# Mutations in a minibinder against a bacterial metallo-beta-lactamase domain-containing protein

Target sequence: MILKGQQADMAGNLTVKSNVVGMIGTNSYLLINNTTKEAIIVDPGAEAGRIEKSVKDNEVTPAAILLTHGHFDHILAANELRELYGIPVCAGREEEQLLASSMLNLSTDYGCTCTVKPDRLFEDGEHVMLAGFDIEVIATPGHTGGCVCYYFEQESVLISGDTLFHNAVGRTDLATGSSKAIIQSVHRLIKQLPADTKVYPGHGAPTDIGWEEENNPYCYDIS

Starting binder: FQAFLDFLRQLGKENPKAFFDLYRDILKAYLESPDGEVDPNVPNDEQMEQVVQVMMEVREWLRSQ

All structures and outcomes described here are computed predictions, and none has been tested experimentally.

## Phe20Tyr, Pro34Met and Arg59Tyr

The variant combining Phe20Tyr, Pro34Met and Arg59Tyr ranks lower than the starting design. Originally, binder Phe20 in helix 2 rests against target Tyr220, loop residue Pro34 grazes target Lys180, and Arg59 in helix 3 hydrogen-bonds to the target's Asn215 backbone. The variant cannot be placed reliably, so its new contacts are unknown.

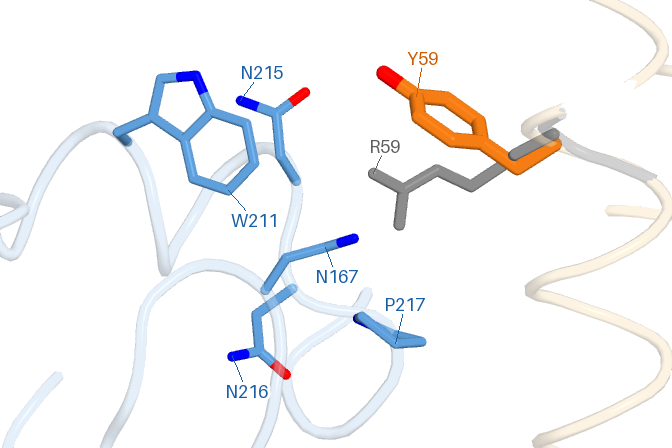
Arg59Tyr is overlaid on the earlier pose near target Asn215 and Pro217, with the old side chain gray, the new one orange and target residues blue. Only one of the repeated predictions is pictured each time, with dashes for its possible hydrogen bonds; the text counts only contacts that most of the models share.

## Phe20Trp, Tyr23Asn and Met56Ile

Together, Phe20Trp, Tyr23Asn and Met56Ile are predicted to impair binding. In the starting binder, Phe20 and Tyr23 lie against target Tyr220, while Met56 touches target Pro217 and Tyr23 hydrogen-bonds to that proline's backbone. Asparagine may be too short to replace the tyrosine, but no dependable pose emerges to support this.

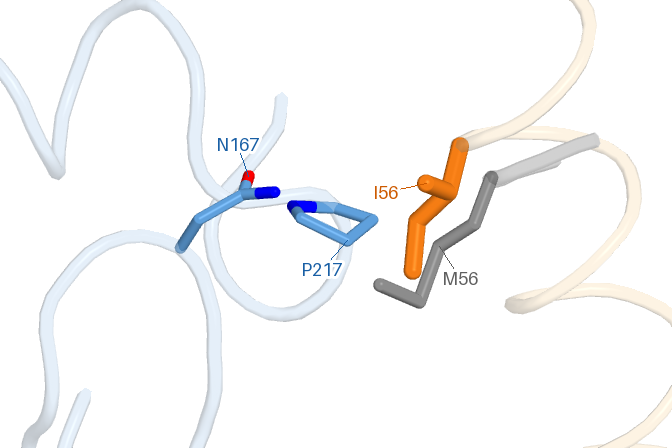
Met56Ile is shown beside target Asn167 and Pro217.

## Phe20Asn and Tyr30Arg

The predicted effect of Phe20Asn with Tyr30Arg is negative. Both remove rings from helix 2: Phe20 meets target Tyr220, while Tyr30 lies against target Lys180 and Ile183 and hydrogen-bonds to Ser179. Lost packing or a positive charge near the lysine could be responsible, although the new arrangement is uncertain.

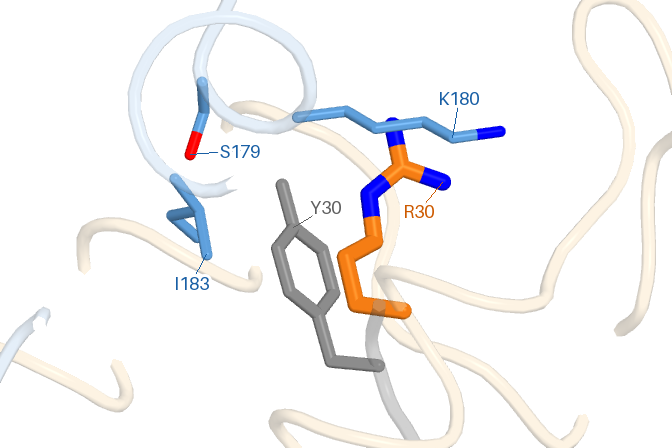
Tyr30Arg appears with target Ser179, Lys180 and Ile183.

## Tyr30Leu and Val52Leu

With Tyr30Leu and Val52Leu, the design ranks lower, and the starting binder remains the running best. Leucine lacks the hydroxyl that Tyr30 offers target Ser179, and it is bulkier than Val52, which sits against target Pro217 and Tyr218. Without a trustworthy pose, either explanation remains a guess.

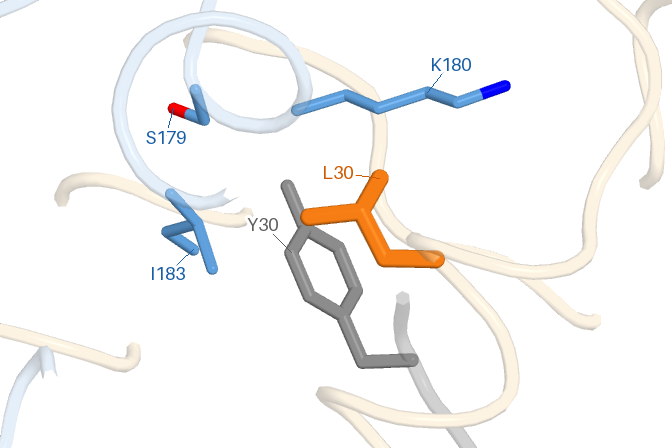
Tyr30Leu is drawn with target Ser179, Lys180 and Ile183.

## Pro34Asp and Met56Arg

Pro34Asp and Met56Arg are predicted to improve binding greatly, and both enter the running best. Binder Asp34, like the proline, only brushes target Lys180. Arg56 keeps methionine's contact with target Pro217 and adds a hydrogen bond to the target's Asn167 backbone. Arginine plausibly suits this spot because its hydrocarbon stem can pack while its tip donates to a carbonyl.

Elsewhere, binder Leu27 gains packing against target Ile183 and Ile222, and binder Arg24 trades its packing and salt bridge with target Asp221 for contact with Ile222. Neither mutation is tested alone, so the gain belongs to the pair.

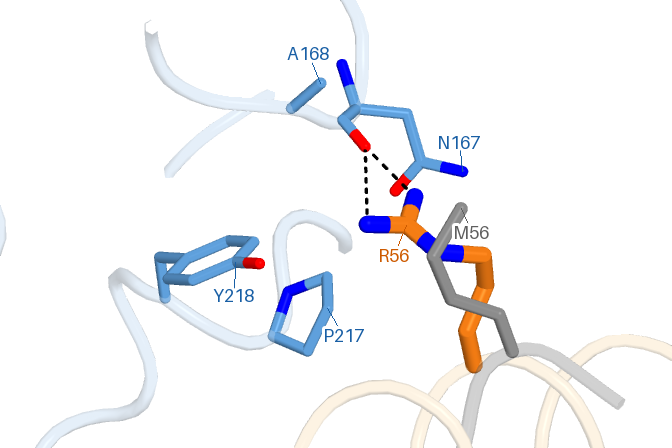
Met56Arg is shown among target Asn167, Ala168, Pro217 and Tyr218.

## Gln10Glu, Gln53Glu and Arg63Lys

The variant carrying Gln10Glu, Gln53Glu and Arg63Lys ranks about level with the running best and is not kept. Binder positions 10 and 53 have no persistent target contact before or after. Lys63 loses only arginine's faint touch on target Asn215, consistent with a neutral result.

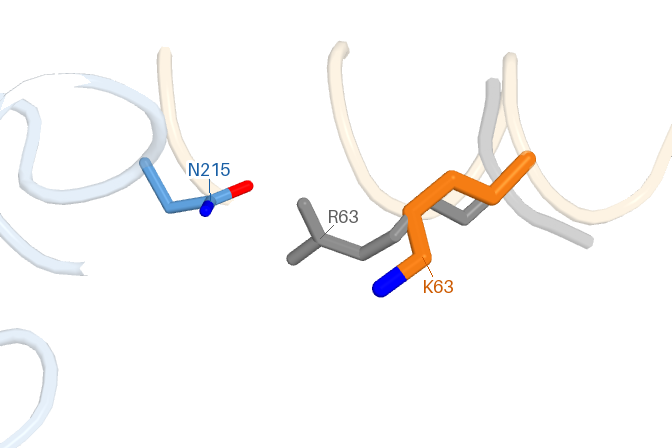
Arg63Lys appears with target Asn215.

## Val52Ile

On its own, Val52Ile has a negative predicted effect. Both side chains nestle against target Pro217 and Tyr218, but binder Tyr23 loses its packing with target Pro217, as does binder Tyr30 with target Ile183. The extra carbon may shift how the neighboring helix sits.

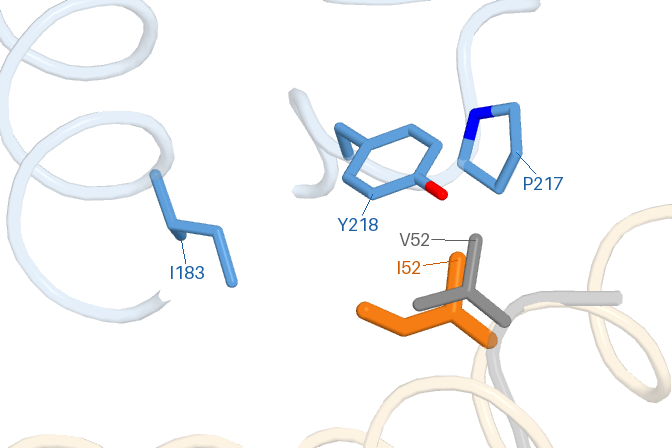
Val52Ile is drawn with target Ile183, Pro217 and Tyr218.

## Asp35Glu

Asp35Glu leaves predicted binding essentially unchanged, so aspartate stays. In the binder's loop, Asp35 forms a salt bridge with target Lys180, whereas the longer glutamate only skims target Ser178 and Lys180. This suggests that the bridge contributes little, as is common for charge pairs exposed to water.

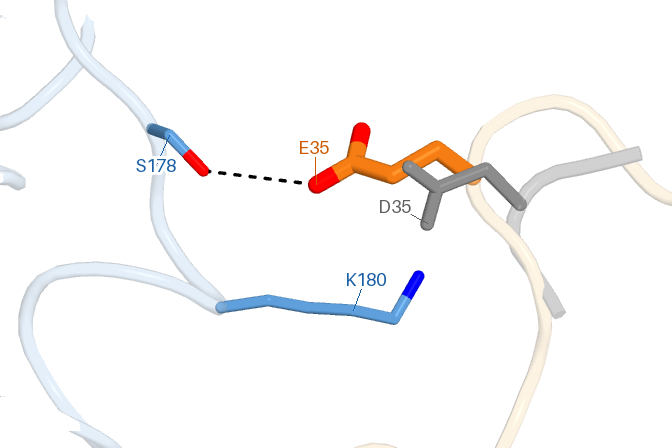
Asp35Glu is shown near target Ser178 and Lys180.

## Phe20Ala

With Phe20Ala, the modelled interface deteriorates sharply. The binder's phenyl ring lies against target Tyr220, which alanine's methyl group hardly reaches. Because this mutation comes alone, the loss can be assigned to position 20, probably through reduced nonpolar packing. Earlier variants containing tyrosine or tryptophan here also rank lower, though with other mutations, so we cannot assume any ring will do.

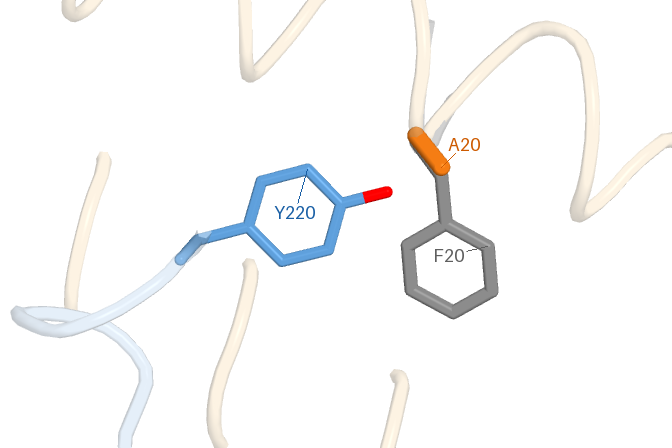
Phe20Ala appears beside target Tyr220.

## Ser33Ala and Arg56Asn

Combining Ser33Ala and Arg56Asn is predicted to impair binding severely. Binder Ser33 hydrogen-bonds to target Lys180 through backbone and side chain, while Arg56 spans target Pro217 and Asn167. Alanine has no hydroxyl and asparagine lacks arginine's reach. Either could matter, but the variant's position on the target is unresolved.

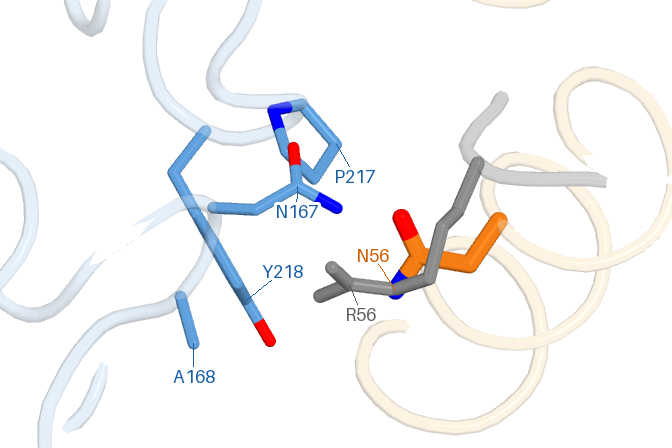
Arg56Asn is drawn among target Asn167, Ala168, Pro217 and Tyr218.

## Ala3Glu

Ala3Glu ranks higher and joins the running best. Neither alanine nor glutamate at this helix 1 position makes lasting contact with the target, so contacts do not explain the gain. Glutamate near a helix's amino terminus can stabilize it, which is one possible reason.

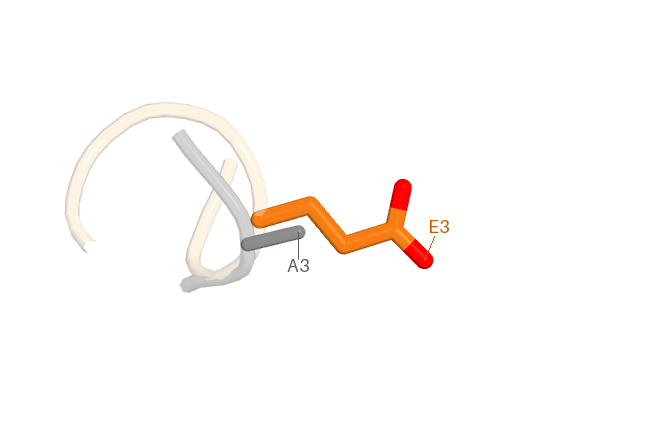
Ala3Glu is shown with no target residue close enough to draw.

## Lys17Glu, Val52Ile and Arg59Gln

The predicted effect of Lys17Glu, Val52Ile and Arg59Gln is positive, and all are carried forward. Binder position 17 has no sustained target contact either way. Ile52 keeps valine's packing against target Pro217 and Tyr218, and binder Tyr30 again loses target Ile183. Arg59 hydrogen-bonds to the backbones of target Glu214 and Asn215 and leans on Asn215 and Tyr220; glutamine retains only the Asn215 backbone bond.

These thinner contacts do not account for the improvement. Since Val52Ile alone ranks lower in an earlier background, either the accompanying mutations outweigh it or its effect depends on context.

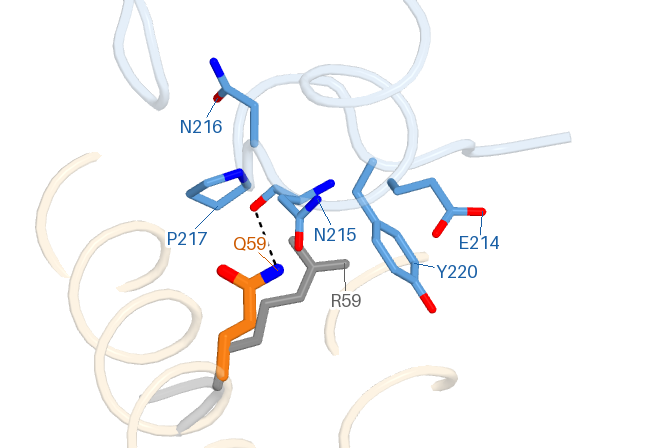
Arg59Gln appears with target Glu214, Asn215 and Tyr220.

## Leu27Asp and Asp45Ser

Leu27Asp with Asp45Ser ranks far lower than the running best. Binder Leu27 in helix 2 contacts target Ile183 and Ile222, and Asp45 in helix 3 touches target Ser179. No reliable complex is obtained. The cost of burying a carboxylate between isoleucines is a likely cause, though Asp45Ser may contribute.

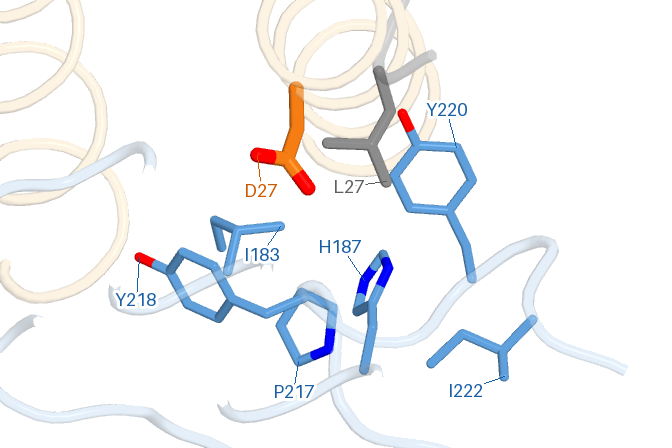
Leu27Asp is shown with target residues including Ile183 and Ile222.

## Leu31Pro and Ile52Phe

Under Leu31Pro and Ile52Phe, the modelled interface deteriorates markedly. Binder Pro31 keeps leucine's contact with target Ile183, adds Gln184 and His187, and hydrogen-bonds to Gln184 through its backbone. Phe52 retains target Tyr218 but exchanges Pro217 for Ile183. Binder Leu27 picks up target His187, Tyr218 and Cys219, while binder Arg24, Leu27 and Lys28 all lose target Ile222.

New contacts evidently need not mean a better fit. Proline may distort helix 2, or the large ring may displace the binder.

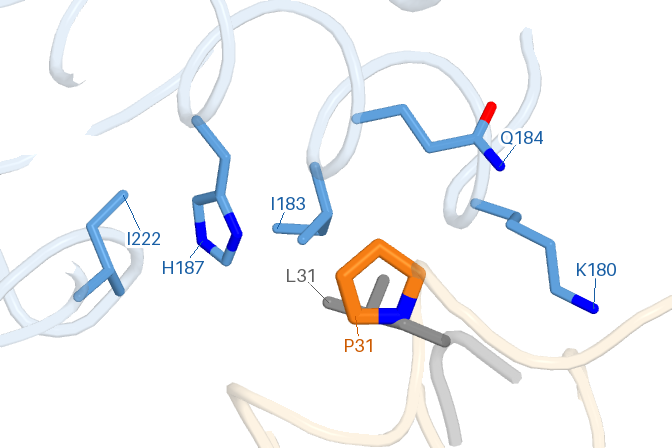
Leu31Pro is drawn near target Ile183, Gln184 and His187.

## Met55Trp and Arg56Leu

Met55Trp and Arg56Leu have a strongly negative predicted effect. Binder Trp55 keeps methionine's contacts with target Pro217 and Tyr220 and adds Asn215. Leu56 still touches target Pro217 but cannot donate arginine's hydrogen bond to Asn167. Hydrogen bonds also vanish from binder Tyr30, Gln53 and Gln59 to target Ser179, Tyr218 and Asn215, respectively. Added nonpolar bulk appears a poor substitute for these polar links.

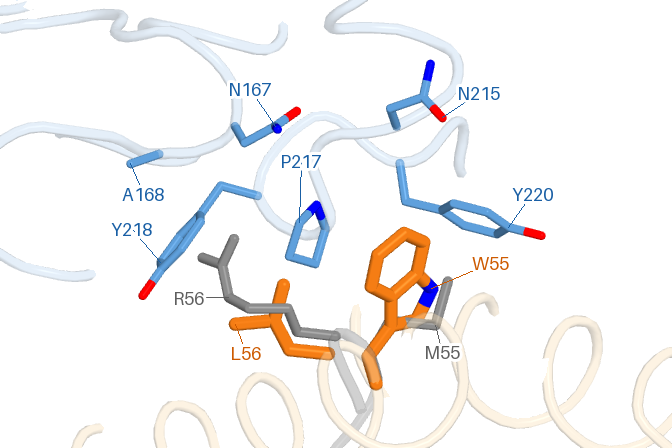
Met55Trp and Arg56Leu appear with target Asn167, Asn215, Pro217 and Tyr220.

## Arg24Leu and Arg63Asn

The pair Arg24Leu and Arg63Asn ranks much lower. Binder Leu24 keeps target Tyr220 but loses Ile222, and Asn63 loses the hydrogen bond that Arg63 now makes to target Asn215. Binder Gln59 gains a hydrogen bond to target Tyr220, yet those from binder Tyr30 to target Ser179 and binder Gln53 to target Tyr218 disappear, along with binder Ile52's packing against target Pro217. The long reach of one or both arginines may help seat the helices.

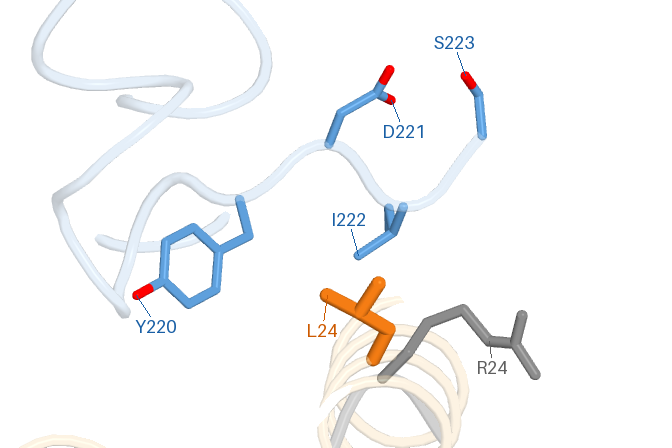
Arg24Leu is shown beside target Tyr220, Asp221, Ile222 and Ser223.

## The resulting design

The overall best carries Ala3Glu, Lys17Glu, Pro34Asp, Val52Ile, Met56Arg and Arg59Gln. It ranks far higher than the start, and its interface is predicted with confidence.

Final binder: FQEFLDFLRQLGKENPEAFFDLYRDILKAYLESDDGEVDPNVPNDEQMEQVIQVMREVQEWLRSQ

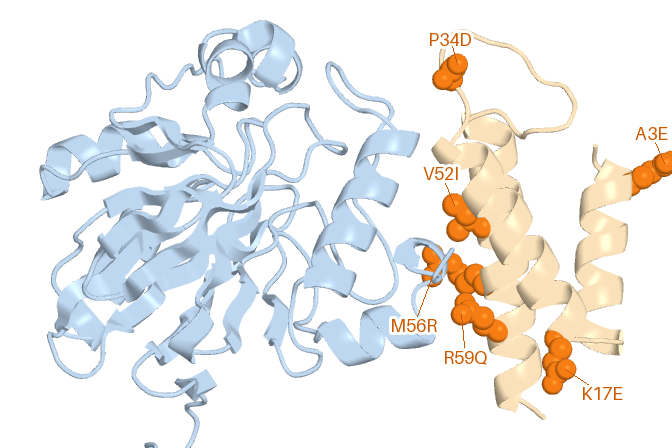
The final complex shows the target in pale blue, the binder in pale orange and the mutated side chains as orange spheres.

## What this target wants from a binder

The predictions favor well-fitted nonpolar side chains over target Ile183, Pro217, Tyr218, Tyr220 and Ile222. The binder supplies a tyrosine at 23, leucines at 27 and 31, valine or isoleucine at 52 depending on context, methionine at 55 and a long arginine at 24. Phenylalanine at binder position 20 is strongly preferred to alanine, although it is not among the final model's steady contacts.

Around this patch, they favor hydrogen-bonding side chains. Binder Tyr23, Arg56 and Gln59 reach the target backbone at Pro217, Asn167 and Asn215, respectively. Binder Tyr30 and Ser33 engage target Ser179 and Lys180, binder Glu49 and Gln53 meet target Tyr218, and binder Arg63 meets target Asn215. The salt bridge from binder Asp35 seems dispensable.

The clearest thing to avoid is shrinking binder position 20 to alanine. Variants with several mutations also argue, less directly, against a charge at 27, losing the tyrosines at 23 and 30, proline at 31, large rings at 52 or 55, and shorter replacements for the arginines at 24 and 56.